Nanobody designs against a Streptomyces YozE family protein

Target, a YozE family protein from Streptomyces: MSEWLAAFAGESSAIGDLARDAAADPGWPQGPHELGVFREHVEDQGAVEAALEGLEQAWEQYEVWS

Starting nanobody, numbered sequentially along the chain: QVQLVESGGGLVQAGGSLRLSCAASERTDDFVITGWFRQAPGKEREFVAAIRRRGGSTDYADSVKGRFTISRDNNKNTISLQMNSLKPEDTAVYYCAALLFEYVGGRRELRNHWGQGTQVTVSS

Predicted starting complex, target first:
């Protein structure tokens, strides 16, 4: 599971829901480490706009904090 | 409005130790991620150490691993950085930072907050 998203798994929010779904997803992408790879995966599973925005926020913040 | 105030900086000889402290105006157990960054003259600000709300896991920049330790005291709303075996290369302004959700116009947004910084100077 991607560390950049796992940091949010405790949050009560769309980003937290996404992080928990990703943790339970055996098909979660293993690479390459590019936002588009993860965005496409999440879109293919029918994610709503709020989840996609949360994904992008998580990616941005992990890049800052690492 | 989150306020972060650093203290504990100063001049220390190489091989010495310093402990930085950061006082927060909000509950530190509300911070999604909190930690320390530093900026040396003429360089970009760089990540030093972080502690996360979930599980309290910590991360460190490779250059400080084994020498620096981050801790959080939620009862005192403080974050600390114990810096041991200091090197001249550790000379920088050290910034406390926190990531938390805030309401902006009725929406929850993740926002980073930064302290004003404290100078650490390590002499050879």

Every structure and binding effect described here is computed, not measured.

I33M+R54S+E109R is a far better predicted binder than the start. In CDR1, Met33 keeps isoleucine's contact with target Trp65 and also reaches Trp4 and Phe8, plausibly because its flexible chain fits among the rings. In CDR2, Arg54 lay against target Ala9, whereas Ser54 meets Gly10 and Glu11 and hydrogen-bonds to the Gly10 backbone. In CDR3, Arg109 gains contact with target Gln57. The binder's unchanged Arg52 adds a hydrogen bond to the target's Trp4 backbone. The contributions cannot be separated, and all three changes enter the running best.

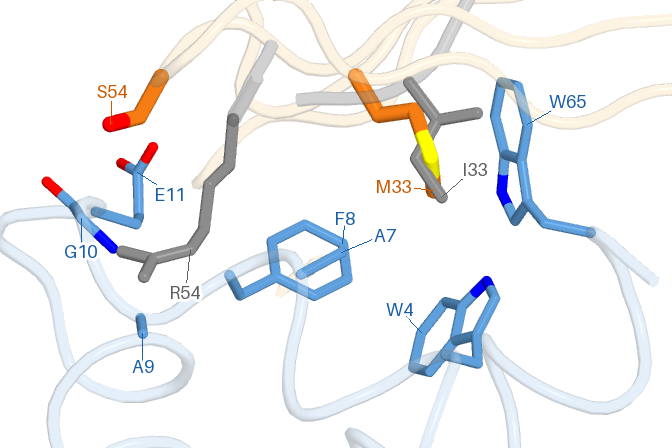
R54S and I33M near target Trp4, Phe8, Gly10 and Trp65, with old side chains gray, new ones orange and target residues blue. Throughout, dashed lines are the polar contacts of just the one model drawn; some don't hold up in repeat predictions, and the text doesn't count them.

D59K+A98G+R107Y is predicted to be very damaging. Binder positions 59 and 98 only graze the target either way, but Tyr107 gives up arginine's salt bridge to target Glu53, a likely cost.

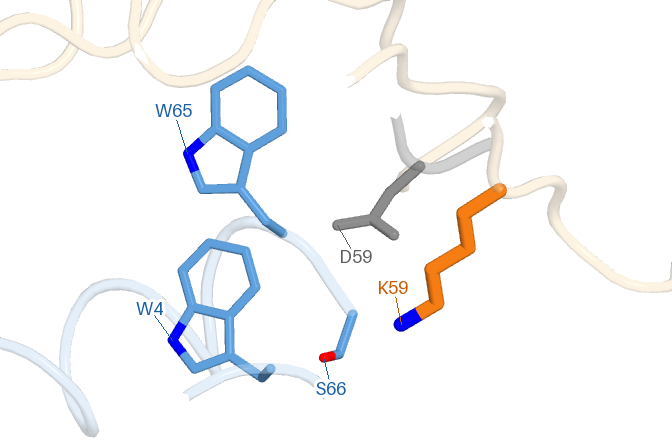
D59K beside target Trp4, Trp65 and Ser66.

R52Q+S57G+R109K+L110F is predicted to diminish binding sharply. Gln52 keeps target Ala7 but loses Phe8 and the Trp4 hydrogen bond. Phe110 reaches target Phe8 and Ile15, but its backbone no longer bonds to Gln57. The added hydrophobic contact apparently cannot compensate.

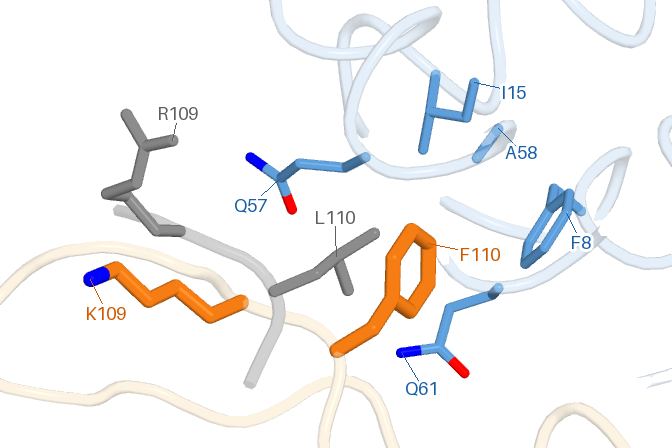
L110F and R109K with target Phe8, Ile15, Gln57 and Gln61.

T34M+R52W+S54I is a poorer predicted binder than the running best. Trp52 covers target Trp4, Ala7 and Phe8 without arginine's hydrogen bond, and Ile54, lacking a hydroxyl, loses the bond to target Gly10. Binder position 34 remains peripheral.

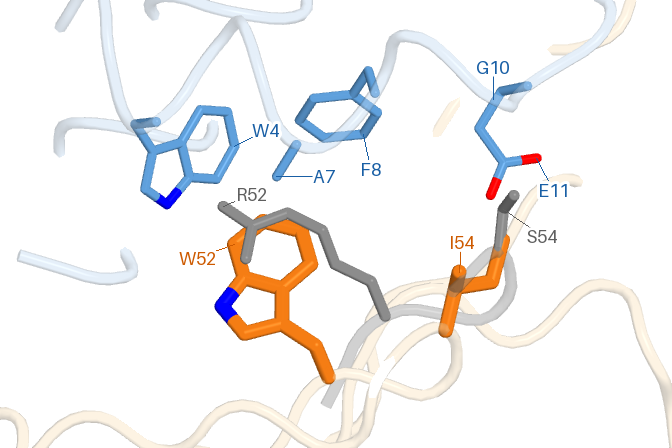
R52W and S54I near target Trp4, Phe8, Gly10 and Glu11.

R52F+R53W+R107P+L110F is predicted to be highly damaging. Removing the binder's three arginines removes the hydrogen bond to target Trp4 and the salt bridges to Glu11 and Glu53. Neither Trp53 nor Pro107 finds a lasting partner on the target, although Phe110 gains target Ile15.

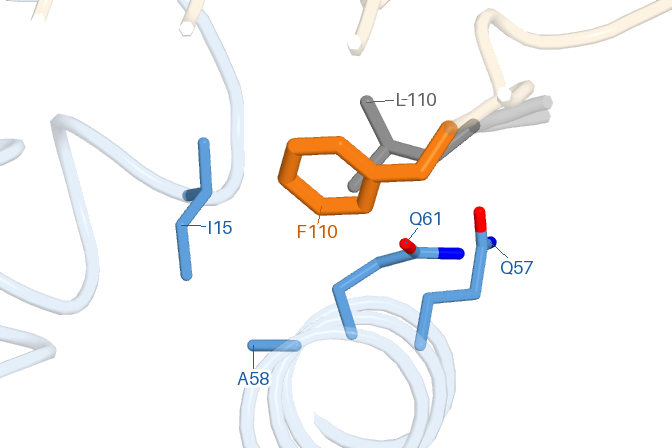
L110F among target Ile15, Gln57 and Gln61.

T34M+F101Y+R108Q is predicted to boost binding and becomes the running best. In CDR3, Phe101 rested on target Ser13; Tyr101 extends over Ala14 and Ile15 and hydrogen-bonds to the Ile15 backbone. This seems the likeliest source of the gain, since binder positions 34 and 108 only skim the target before and after.

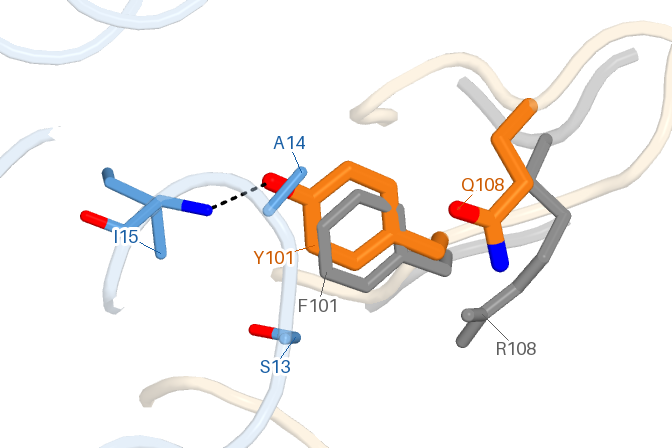
F101Y and R108Q with target Ser13, Ala14 and Ile15.

A50V+R52G+S54N gives a much poorer predicted binder. Val50 sits against target Trp65 as alanine did, but Gly52 and Asn54 let go of the target, costing CDR2 its hydrogen bonds to the Trp4 and Gly10 backbones.

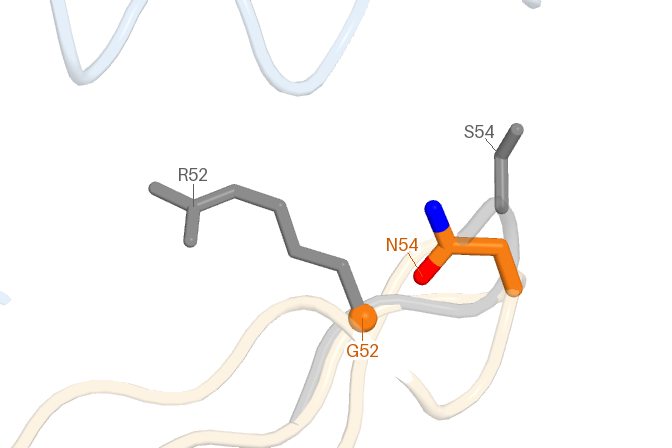
S54N and R52G, with the earlier binder superimposed on the new pose.

D59W+Y101S+Q108S is predicted to diminish binding greatly. Trp59 gains target Trp4, the Ser108 backbone bonds to target Gln57, and Ser101 bonds to target Ser13 and Ile15. Losing the tyrosine ring may matter, but the contacts do not explain so large a drop.

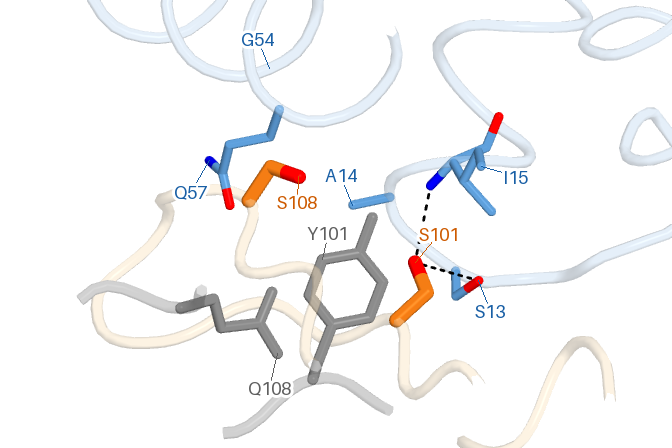
Y101S and Q108S near target Ser13, Ile15 and Gln57.

R53I+S54W+A97S+Y101G is predicted to be damaging. Ile53 cannot pair with target Glu11, Trp54 stays against target Gly10 without serine's hydrogen bond, and Gly101 leaves the target's Ser13 to Ile15 stretch. Ser97 still meets target Trp65, but the binder's Asn112 loses its bond to that residue.

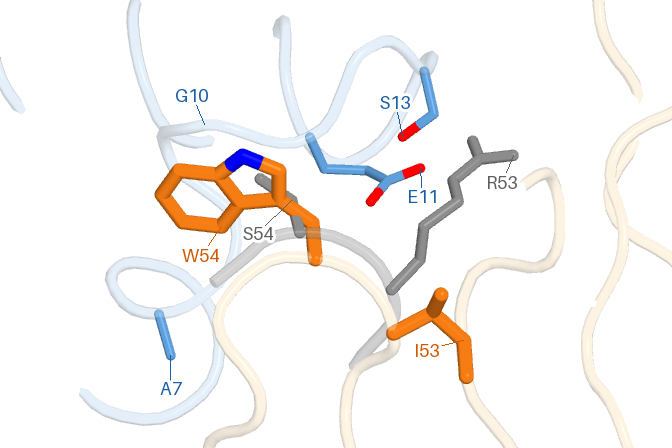
S54W and R53I beside target Gly10 and Glu11.

R52D+S54Q+A97W+N112Y is a far poorer predicted binder. No reliable complex emerges, so its contacts cannot be read. The binder's Ala97 and Asn112 both adjoined target Trp65, and large rings there might crowd it out.

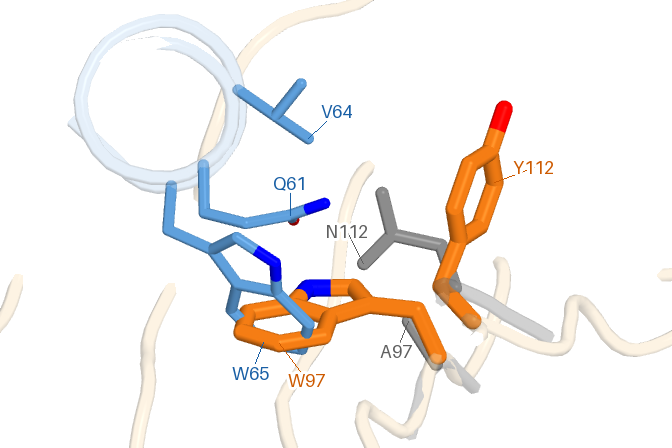
N112Y and A97W, superimposed on the earlier pose, with target Gln61, Val64 and Trp65.

R52M+R109D+L110S is predicted to diminish binding substantially. Of arginine's partners, Met52 retains only target Ala7, suggesting that a long chain alone is insufficient. Ser110 keeps target Gln61 but loses the backbone bond to Gln57, which binder position 109 merely brushes in either form.

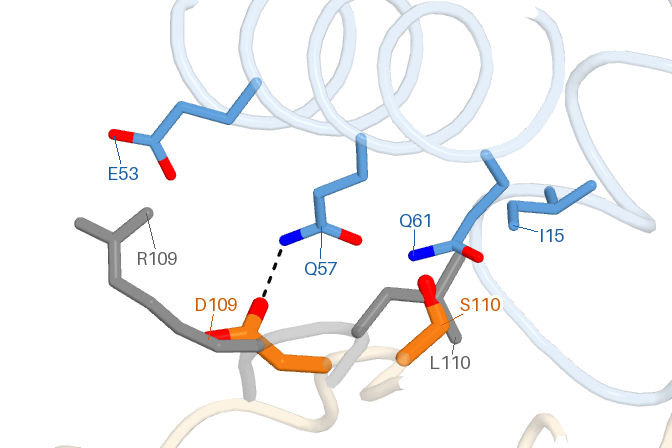
L110S and R109D near target Glu53, Gln57 and Gln61.

G35L+D59G+A98N+R109K is predicted to be severely damaging. The original residues hardly met the target, and the new design cannot be placed with confidence. Larger side chains at binder positions 35 and 98 might disturb the surface that receives target Trp65, but that is conjecture.

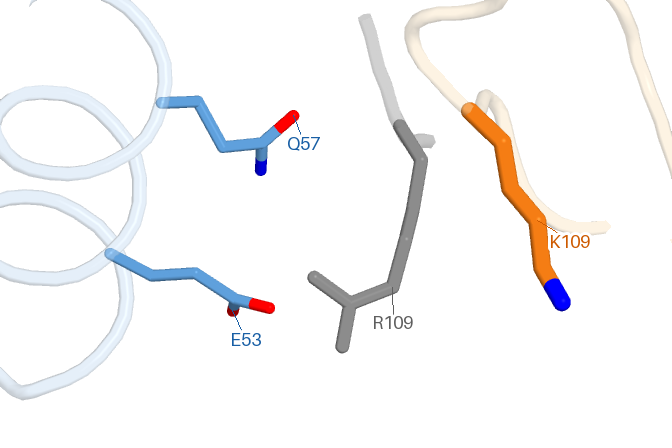
R109K, superimposed on the earlier pose, with target Glu53 and Gln57.

M33F+Q108S+R109Y yields a poorer predicted binder. Phe33 keeps target Phe8 and Trp65 and adds Ala7, while the binder's Arg52 loses target Phe8 and the Trp4 hydrogen bond. The rigid ring may compete with arginine for space. Ser108 gains a backbone bond to target Gln57, and Tyr109 stays at the margin.

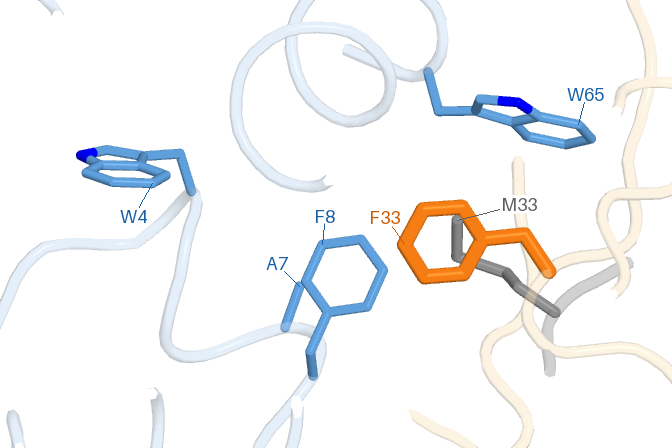
M33F among target Trp4, Ala7, Phe8 and Trp65.

V32P+S54R+L110F is predicted to diminish binding markedly. Pro32 largely loses valine's contact with target Phe8, and Arg54 trades the bond to target Gly10 for a salt bridge with Glu11. Phe110 reaches target Ile15 as the binder's Tyr101 loses its hydrogen bond there, perhaps through crowding.

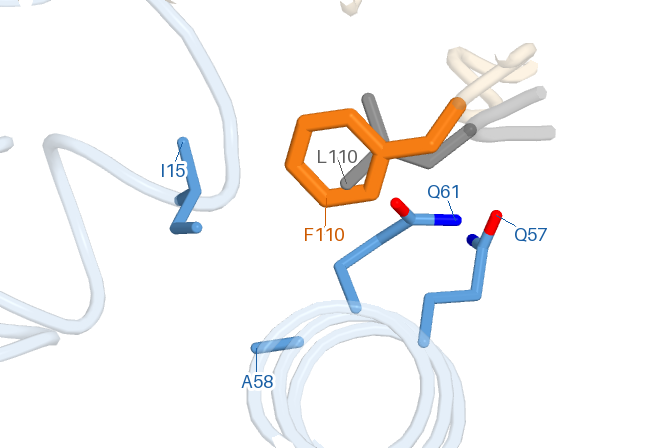
L110F beside target Ile15, Gln57, Ala58 and Gln61.

R52W+R53G+Y101M is a much poorer predicted binder. Trp52 and Met101 still touch target Trp4 and Ile15, respectively, but neither bonds to the backbone, and Gly53 forfeits the salt bridge to target Glu11. Packing again seems a weak substitute for polar pairing.

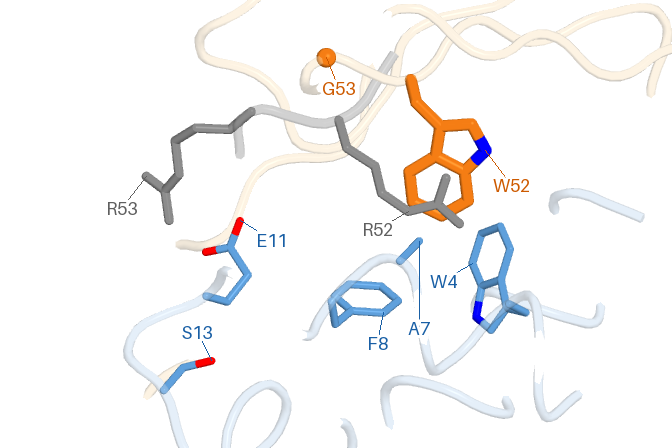
R52W and R53G with target Trp4, Ala7, Phe8 and Glu11.

V32S+R52F+D59K+A97K is predicted to be strongly damaging. Ser32 exchanges contact with target Phe8 for a hydrogen bond to Glu11, and Phe52 loses the bond to target Trp4. Lys59 remains peripheral, while Lys97 puts a long, charged chain against target Trp65. That may be why the binder's framework residues Phe37 and Trp114 both lose target Val64.

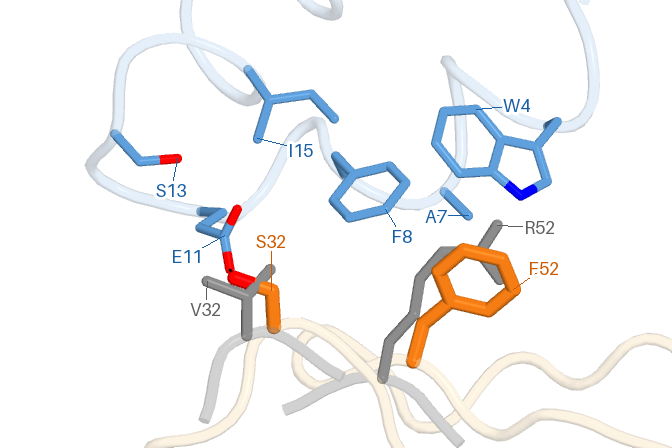
R52F and V32S near target Trp4, Ala7, Phe8 and Glu11.

T28I+V32I+Y101V+Y103E is predicted to be advantageous, and all four changes join the running best. Ile32 keeps target Phe8 and, being a little larger, also reaches Glu11. Val101 retains only target Ser13, but the binder's Gln108 now lies against Ser13 and bonds to the target's Ala14 backbone, possibly using room that tyrosine vacated. Binder positions 28 and 103 make no persistent contact before or after, and Ser54 loses its bond to target Gly10, so the contacts explain the gain only partly.

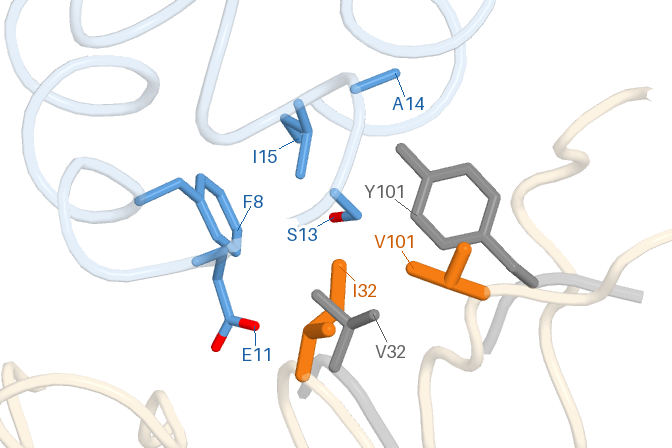
V32I and Y101V with target Phe8, Glu11, Ser13 and Ala14.

I32T+V101P+R109H+N112L is a far poorer predicted binder. Thr32 and Pro101 preserve their predecessors' contacts, and His109 remains marginal. Leu112 touches target Trp65 but cannot make asparagine's hydrogen bonds to it and Gln61, the most visible cost. The binder's Leu99 and Trp114 also lose target Trp65 and Val64, respectively.

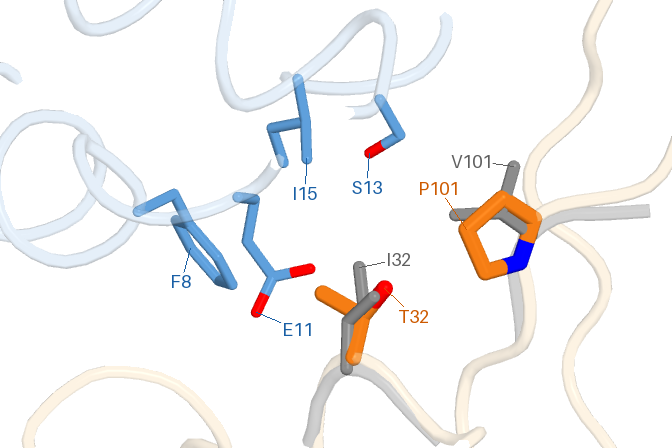
I32T and V101P beside target Phe8, Glu11 and Ser13.

The overall best design carries T28I+V32I+I33M+T34M+R54S+F101V+Y103E+R108Q+E109R and is a far better predicted binder than the start, with a confidently modelled interface.

Its sequence: QVQLVESGGGLVQAGGSLRLSCAASERIDDFIMMGWFRQAPGKEREFVAAIRRSGGSTDYADSVKGRFTISRDNNKNTISLQMNSLKPEDTAVYYCAALLVEEVGGRQRLRNHWGQGTQVTVSS

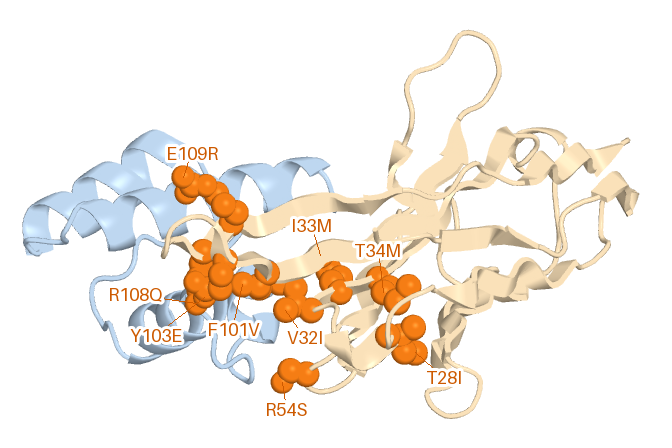
The final complex, with the target pale blue, the binder pale orange and side chains that differ from the start as orange spheres.

The predictions favor a binder that surrounds target Trp65 with hydrophobic side chains, here Met33, Phe37, Phe47, Ala50, Ala97 and Leu99, while Ile32 and Met33 cover target Phe8. Around this core they favor specific polar partners: Arg52 for the target's Trp4 backbone, Arg53 and Arg107 for target Glu11 and Glu53, and Asn112 for target Gln61 and Trp65. A small serine suits binder position 54. Position 101 accepts tyrosine or valine, with either Tyr101 or Gln108 bonding to the target backbone around Ala14 and Ile15.

They disfavor replacing those arginines or Asn112, putting bulk at binder position 97, and placing phenylalanine at 33 or 110, even where it adds contact. Because the changes always came in groups, each preference is an inference; the most consistent is for Arg52, since every design that replaces it is a poorer predicted binder.